# Substitutions in an antibody Fv against an ArsR/SmtB family regulator

The binder covers a helical stretch and a nearby loop on an ArsR/SmtB family metalloregulatory transcription factor from Actinomycetota. This surface mixes nonpolar side chains with charged groups and exposed backbone.

Target: MTERRNLTVEVFGALSDPVRLDLLAHIAASGPICVCHLEEALPYQQPRISKHLAVLRRAGLVTTRREGNWVYYSLEAQALEIARDFVDQLERSMHVPHLTGVCEEPE

Starting Fv: VH: EVQLVESGGGLVQPGGSLRLSCAASGFPFSIFYMSWVRQAPGKGLEWVANINPGGSKTYYLDSLKGRFTISRDNAKNSLYLQMNSLRAEDTAVYYCARGTFFMPSLLWPWGQGTLVTVSS VL: DIQMTQSPSSLSASVGDRVTITCRASQGISDDLAWYQQKPGKAPKLLLYAADGLASGVPSRFSGSGSGTDFTLTISSLQPEDFATYYCQQYLSVPLTFGQGTKVEIK

Computed backbone of the complex, before any changes:
């Protein structure tokens, strides 16, 4: 419970930035890609891209693979599943009948 | 290299039609919002239209709605602007410009532009 | 619609001068503001995004500030290649709107 809640918060925190979302969308569309190619394809400067990739990697949203002197970034499905599962859980709760514990008038 | 190349501009009489094309290369076209922006000779920039990555949602400058249609073909990496019932005030250089997936209206890069002249 | 008003419409300055251009939105746009440079006969080039974010390949003498409705573009030491027209643009909502432009002329 506590481990899953911490991972969920970290994943959504990492997703809460338009630059990081652009990076994820581009990595998803291109497959494994290095920072230099991301810089060529997006309007962001390399130090900013590198900082955002570190945030994504720390949250488990991307993984790295070294090939020679180059580091390639790929999406990591497990972190995406954490976000999807939370959204699915919210959606399932919408179909449950209203339960006791809502704010009620005192008796 | 990220490139956008417009074509299809030219001289047309009032009431006529033109179809502009923009060929994209060097990036995964299908995940990007695309825009048309125009600039009348000696004037400022005016946004014309915008289209989402999937092509299902389009947005237009209100005064152009019904006359202009933005579309895309993701298989051909191409953006289009169909311009009907053209008027003299539509005379401008038309640029295609790319947004990003989550900043759709931050425009980079821009094409070189194609000139549309509407004149008798 | 959100109207963007730039000031001044034109200015003349010498190489090495500090130049400031202002842009005001008719309603709050948070930091969803871009600045573009356009040289004669060329397409606009992105200089700044998110009010103060420097775009890739843009020299550090360009800077931006502001939030809400009032924004500035500053060129700390004007260079001969900075002769151009500058536009602000809001990207909070459609219709996307540009300022009328500021022409910077070098004496």
């Amino acid at each position: 419970m506590t481990e899953r809640r911490n991972l969920t918060v970290e994943v959504f925190g990492a997703l809460s930035d338009p630059v990081r979302l652009d990076l994820l969308a581009h990595i998803a569309a291109s497959g494994p890609i290095c920072v230099c190619h991301l810089e060529e394809a997006l309007p962001y400067q390399q130090p900013r891209i590198s900082k955002h990739l570190a945030v994504l990697r720390r949250a488990g949203l991307v993984t790295t693979r070294r090939e020679g002197n180059w580091v390639y970034y790929s999406l990591e499905a497990q972190a995406l599943e954490i976000a999807r599962d939370f959204v699915d859980q919210l959606e399932r709760s919408m179909h449950v009948p209203h339960l006791t514990g809502v704010c009620e008038e005192p008796e | 290299e990220v490139q956008l190349v417009e074509s299809g501009g030219g001289l047309v009489q009032p009431g006529g039609s033109l179809r502009l094309s923009c060929a994209a290369s060097g990036f995964p076209f299908s995940i990007f919002y695309m825009s048309w922006v125009r600039q009348a000779p000696g004037k400022g920039l005016e946004w014309v239209a915008n289209i989402n990555p999937g092509g299902s949602k389009t947005y237009y400058l209100d005064s152009l709605k019904g006359r202009f249609t933005i579309s895309r073909d993701n298989a051909k990496n191409s953006l289009y602007l169909q311009m009907n019932s053209l008027r003299a005030e539509d005379t401008a250089v038309y640029y295609c410009a790319r947004g990003t997936f989550f900043m759709p209206s931050l425009l980079w890069p821009w094409g070189q532009g194609t000139l549309v002249t509407v004149s008798s | 619609d959100i109207q963007m008003t730039q000031s001044p419409s034109s200015l003349s300055a010498s190489v090495g001068d500090r130049v400031t251009i202002t842009c005001r939105a008719s309603q709050g746009i948070s930091d969803d503001l871009a600045w573009y440079q356009q040289k004669p006969g060329k397409a606009p080039k992105l200089l700044l995004y998110a009010a103060d974010g420097l775009a890739s390949g843009v020299p550090s003498r360009f800077s931006g500030s502001g939030s809400g409705t009032d924004f500035t573009l500053t060129i700390s030491s004007l260079q001969p290649e900075d002769f151009a027209t500058y536009y602000c643009q809001q990207y909070l909502s459609v219709p996307l709107t540009f300022g009328q432009g500021t022409k910077v002329e070098i004496k």

All structures and binding outcomes here are predictions from modeled interfaces, not measurements. Numbering runs sequentially along each chain, without an antibody numbering scheme.

The heavy chain meets the target's helix from Pro18 to Ala29, and both chains share the region from Ala41 to Arg48. Each candidate is compared with the parent, the best design so far, which it replaces only if it is predicted to bind better.

## Heavy-chain Tyr33→Asp and light-chain Ser56→Thr

Tyr33 has no steady target contact. Ser56, in CDR-L2, forms a backbone-to-backbone hydrogen bond with target Pro43 and rests against Gln45. With both substitutions, predicted association seems to improve, and this candidate becomes the parent.

Thr56 keeps the bond and now packs on Pro43, perhaps through its added methyl group. Asp33 makes no steady contact, and several heavy-chain contacts shift, so neither substitution can take sole credit.

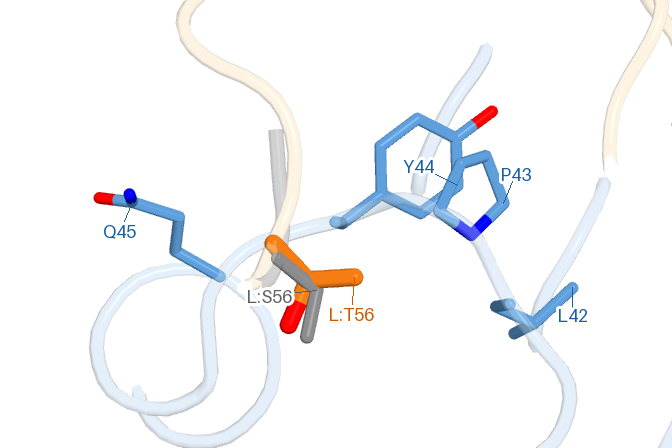
Light-chain Ser56→Thr beside target Pro43 and Gln45, with the old side chain gray, the new one orange and target residues blue. Each close-up shows one of several predicted models, with close polar atoms joined by dashes; the description keeps to bonds found in a majority of the models.

## Heavy-chain Phe27→Gly and light-chain Leu54→Ile

Phe27 only grazes target His26 and Ala41, while Leu54 packs on Gln45. Our model suggests that the pair leaves recognition about the same, so the parent stays.

Gly27 has no steady contact, and Ile54 still meets Gln45. The ring probably contributes little, and isoleucine offers nonpolar bulk much like leucine's.

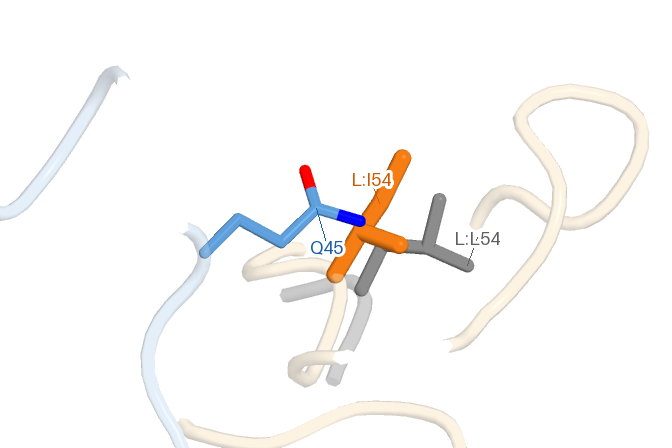
Light-chain Leu54→Ile beside target Gln45.

## Light-chain Thr56→Tyr

Thr56 lies against target Pro43, hydrogen-bonded backbone to backbone. Computationally, the tyrosine candidate binds far less favorably than the parent.

The model finds no reliable pose. Since serine and threonine both fit, a large ring may prevent the backbones from approaching closely.

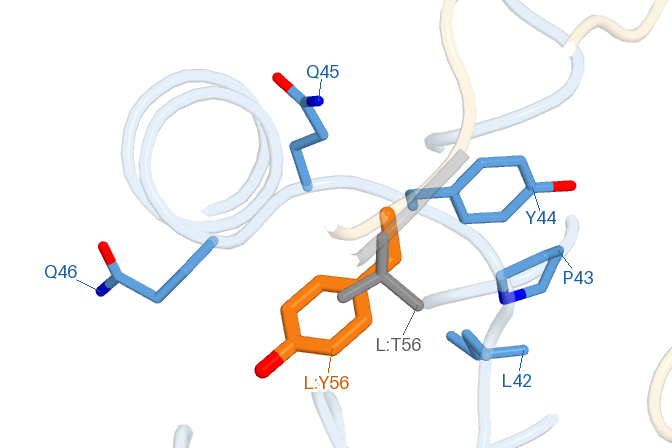
Light-chain Thr56→Tyr near target Leu42 through Gln46.

## Heavy-chain Phe27→Tyr

Phe27 brushes target His26 and Ala41. Here the added hydroxyl keeps predicted binding steady, and the parent is unchanged.

Tyr27 only skims His26. With glycine also tolerated, this position looks peripheral.

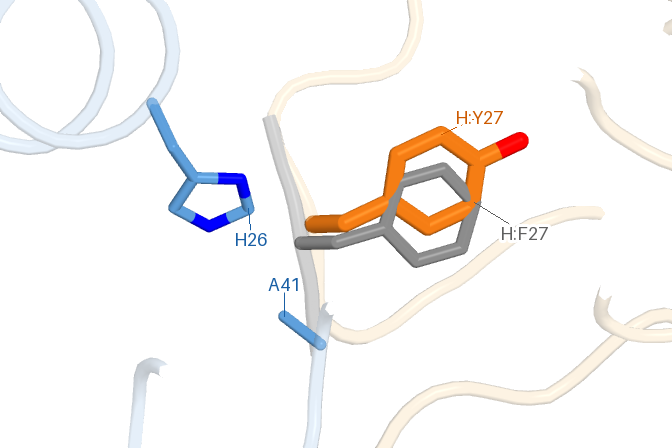
Heavy-chain Phe27→Tyr near target His26 and Ala41.

## Heavy-chain Trp108→Phe and light-chain Tyr49→Val

Trp108, in CDR-H3, spans target Ala41, Leu42 and Pro43. Framework Tyr49 packs on target Tyr44 and hydrogen-bonds to Arg48. The double change is predicted to hurt binding severely.

No dependable pose emerges. Shrinking both side chains may leave the target loop poorly supported, though their separate effects are unknown.

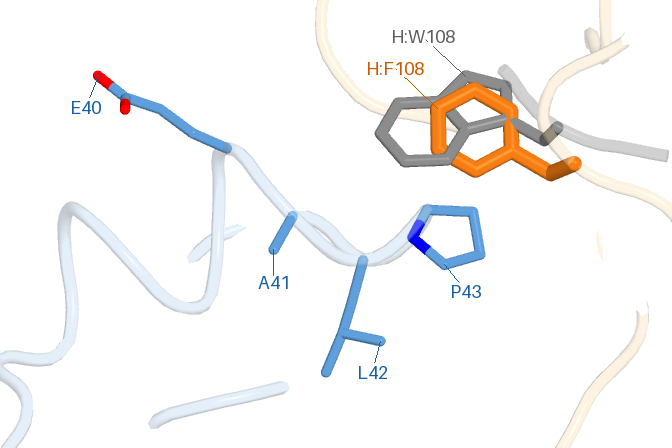
Heavy-chain Trp108→Phe beside target Glu40 through Pro43.

## Heavy-chain Gly26→Ile and light-chain Tyr49→Met

Gly26 makes only glancing contact with target Ala41, and Tyr49 engages target Tyr44 and Arg48. With these substitutions, modeled association seems to hold, and the parent remains.

Ile26 has no steady contact. Met49 loses the Arg48 bond but packs on target Pro43 and Tyr44, suggesting that a long, flexible nonpolar side chain can replace the ring. This casts some suspicion on Trp108→Phe in the previous candidate, although valine may simply be too short.

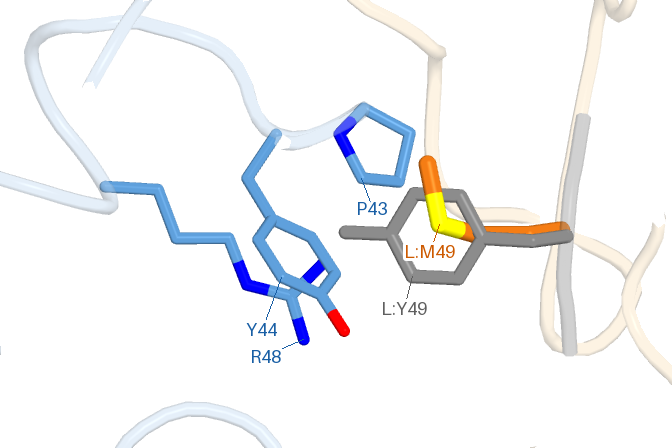
Light-chain Tyr49→Met near target Pro43, Tyr44 and Arg48.

## Heavy-chain Phe102→Ala and light-chain Asp32→Glu

Phe102 packs on target Pro18 and Leu21, and its backbone hydrogen-bonds to Asp22. Asp32 has no steady target contact. Our model suggests that the pair enhances recognition, making this the new parent.

Ala102 preserves those contacts, and heavy-chain Met103 regains packing on target Pro18. A smaller side chain may let CDR-H3 settle against the helix. Glu32 has no steady contact, but its contribution cannot be excluded.

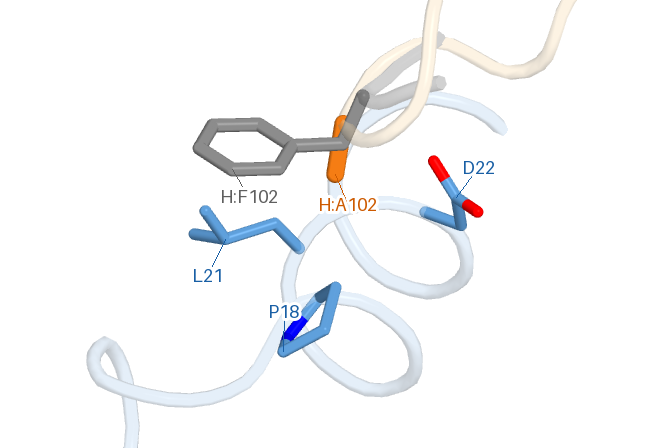
Heavy-chain Phe102→Ala beside target Pro18, Leu21 and Asp22.

## Heavy-chain Pro28→Val and Ile31→Gly

In CDR-H1, Pro28 rests on target His26 and Ala29, and Ile31 on Ala25 and Ala29. Computationally, this candidate binds much more weakly than the parent.

It cannot be placed with confidence. Losing proline's rigidity and isoleucine's bulk together could loosen the loop and uncover the target's alanines.

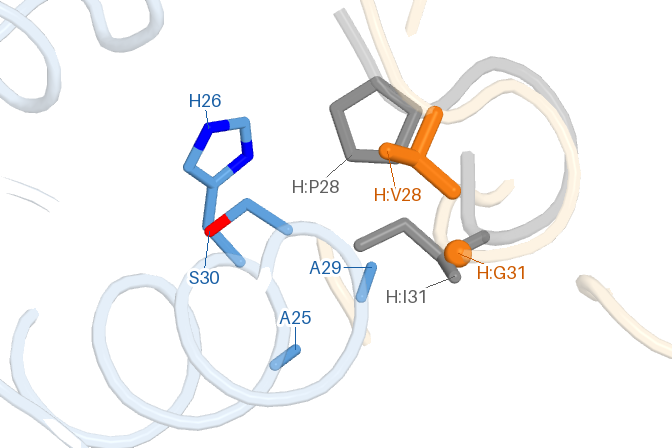
Heavy-chain Pro28→Val and Ile31→Gly near target Ala25, His26 and Ala29.

## Heavy-chain Phe101→Leu

Phe101 packs on target Ala25 and bonds to Asp22 through its backbone. Here leucine sharply lowers predicted binding.

Both contacts survive, so they do not explain the loss. The broad, flat ring may fit the helix or brace CDR-H3 better.

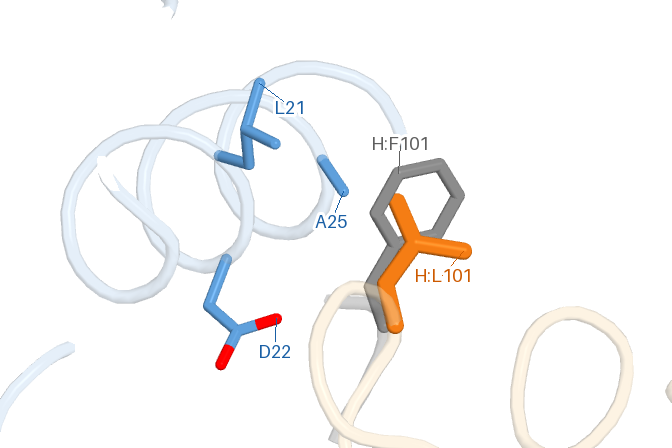
Heavy-chain Phe101→Leu beside target Leu21, Asp22 and Ala25.

## Heavy-chain Phe101→His and Met103→Tyr

Phe101 meets target Asp22 and Ala25, while Met103 bridges target Pro18 and Tyr44. The combined change is expected to hurt binding greatly.

His101 keeps its contacts, but Tyr103 loses target Tyr44, and heavy-chain Ala102 loses target Leu21. A rigid tyrosine may displace the loop, or the smaller, more polar histidine may replace phenylalanine poorly.

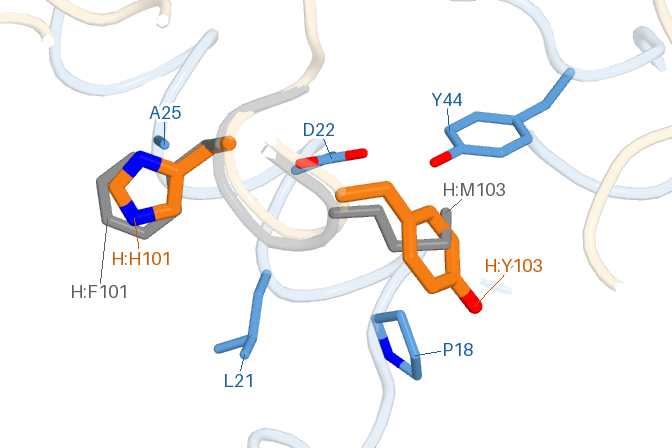
Heavy-chain Phe101→His and Met103→Tyr near target Pro18, Asp22, Ala25 and Tyr44.

## Heavy-chain Ala102→Arg and light-chain Leu54→Arg

Ala102 touches target Pro18 and Leu21 and bonds to Asp22 through its backbone. Leu54 lies against target Gln45. With both arginines, predicted association seems to deteriorate drastically.

No convincing pose results. Bulk alone is an incomplete explanation, since phenylalanine was accommodated at 102. Charge beside nonpolar Pro18 and Leu21 may be costly, but Arg54 could equally be responsible.

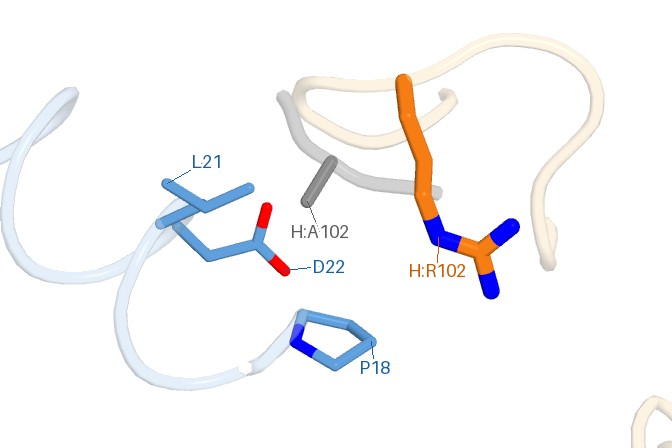
Heavy-chain Ala102→Arg near target Pro18, Leu21 and Asp22.

## Heavy-chain Phe32→Leu

In the parent, Phe32 makes only faint contact with target His26. Our model suggests that leucine enhances recognition, and it is carried forward.

Leu32 touches His26 just as lightly, so the contacts leave the gain unexplained. A smaller side chain might ease packing within the Fv.

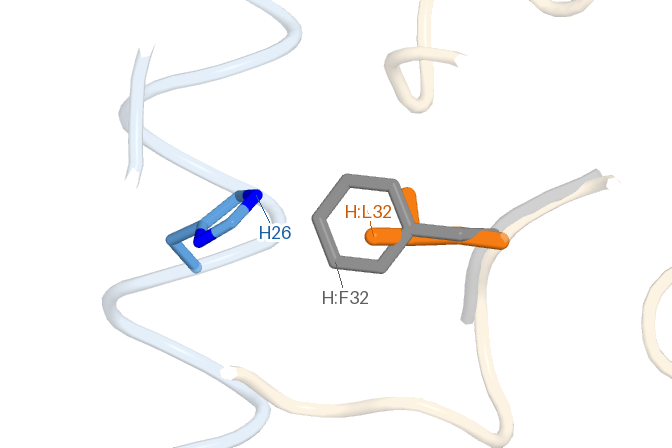
Heavy-chain Phe32→Leu near target His26.

## Heavy-chain Pro28→Ile

Pro28 packs on target His26 and Ala29. Computationally, the isoleucine candidate binds less favorably than the parent.

Ile28 retains Ala29 but loses His26. Proline's compact ring probably suits this spot and steadies CDR-H1, consistent with the earlier valine-containing candidate.

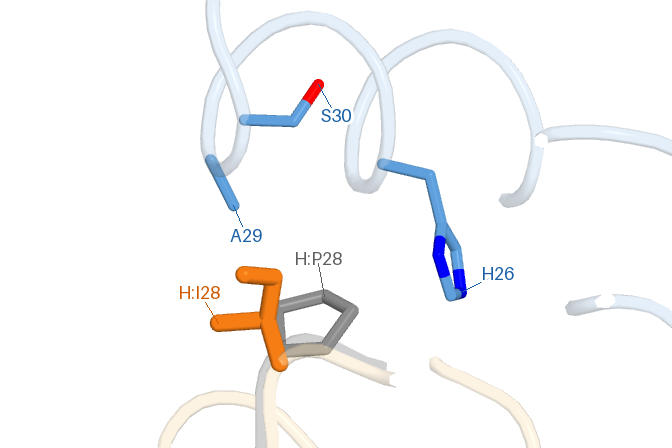
Heavy-chain Pro28→Ile beside target His26, Ala29 and Ser30.

## Heavy-chain Thr100→Phe

Thr100 hydrogen-bonds to target Asp22 and packs on Pro43. Here phenylalanine lowers predicted binding steeply.

The ring touches target Asp22, Leu42, Pro43 and Tyr44, but the hydrogen bond disappears, and heavy-chain Met103 loses target Tyr44. Wider packing apparently cannot make up for crowding a carboxylate while removing its polar partner.

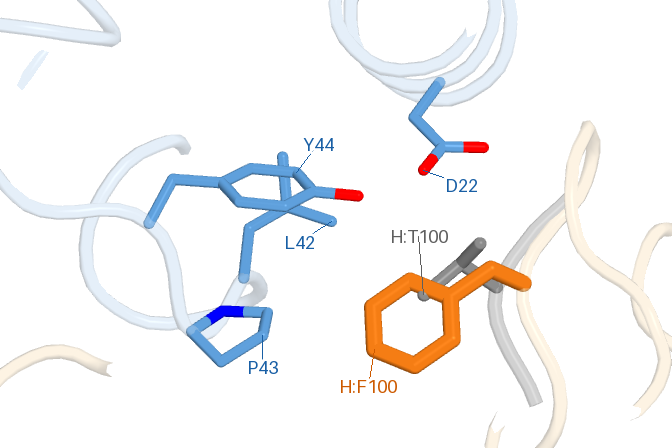
Heavy-chain Thr100→Phe among target Asp22, Leu42, Pro43 and Tyr44.

## Light-chain Val94→Ile

Val94, in CDR-L3, has no steady target contact. The change is essentially neutral for predicted binding, and the parent is kept.

Ile94 also stays clear of the target, as expected for a conservative substitution outside the interface.

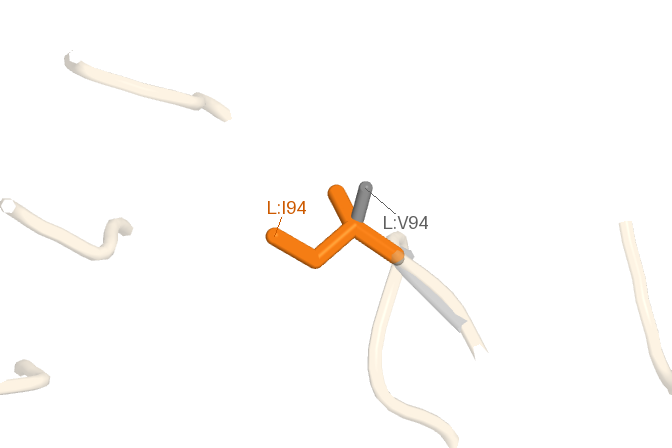
Light-chain Val94→Ile, with no target residue close enough to draw.

## The resulting design

The best design carries heavy-chain Phe32→Leu, Tyr33→Asp and Phe102→Ala, plus light-chain Asp32→Glu and Ser56→Thr. It is predicted to bind far better than the starting Fv, with moderate confidence in the modeled interface.

Final Fv: VH: EVQLVESGGGLVQPGGSLRLSCAASGFPFSILDMSWVRQAPGKGLEWVANINPGGSKTYYLDSLKGRFTISRDNAKNSLYLQMNSLRAEDTAVYYCARGTFAMPSLLWPWGQGTLVTVSS VL: DIQMTQSPSSLSASVGDRVTITCRASQGISDELAWYQQKPGKAPKLLLYAADGLATGVPSRFSGSGSGTDFTLTISSLQPEDFATYYCQQYLSVPLTFGQGTKVEIK

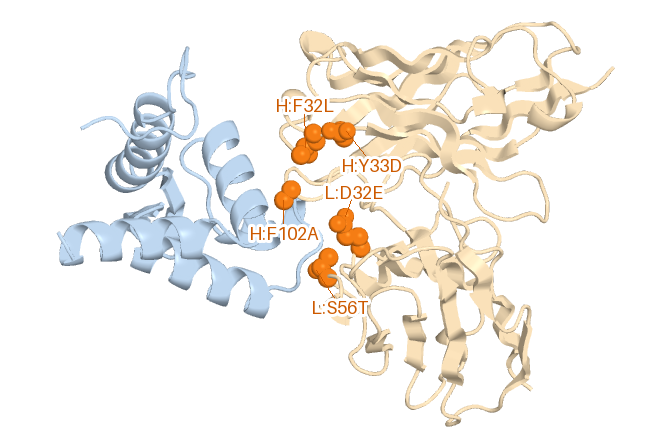
The final complex, with the target pale blue, the binder pale orange and side chains that differ from the start as orange spheres.

## What this target wants

Along the target helix, the predictions favor a CDR-H3 that hydrogen-bonds to Asp22 through small, polar heavy-chain Thr100 and the backbone at 101 and 102. They favor phenylalanine at 101, while alanine suffices at 102, and flexible Met103 links target Pro18 and Tyr44. In CDR-H1, rigid Pro28 and nonpolar Ile31 cover the target's Ala25 to Ala29 patch, and leucine is preferred over phenylalanine at 32.

Around the target loop, the favored design keeps broad heavy-chain Trp108 across Ala41 to Pro43, and heavy-chain Arg98 bonded to the Ala41 backbone, though Arg98 is untested. The light chain accepts tyrosine or methionine at 49, leucine or isoleucine at 54, and a small residue such as threonine at 56.

The predictions argue against large rings at heavy-chain 100 and light-chain 56, and against replacing heavy-chain Pro28 or Phe101. Paired substitutions also suggest caution about shrinking heavy-chain Trp108 or Ile31, or putting arginine at heavy-chain 102 or light-chain 54.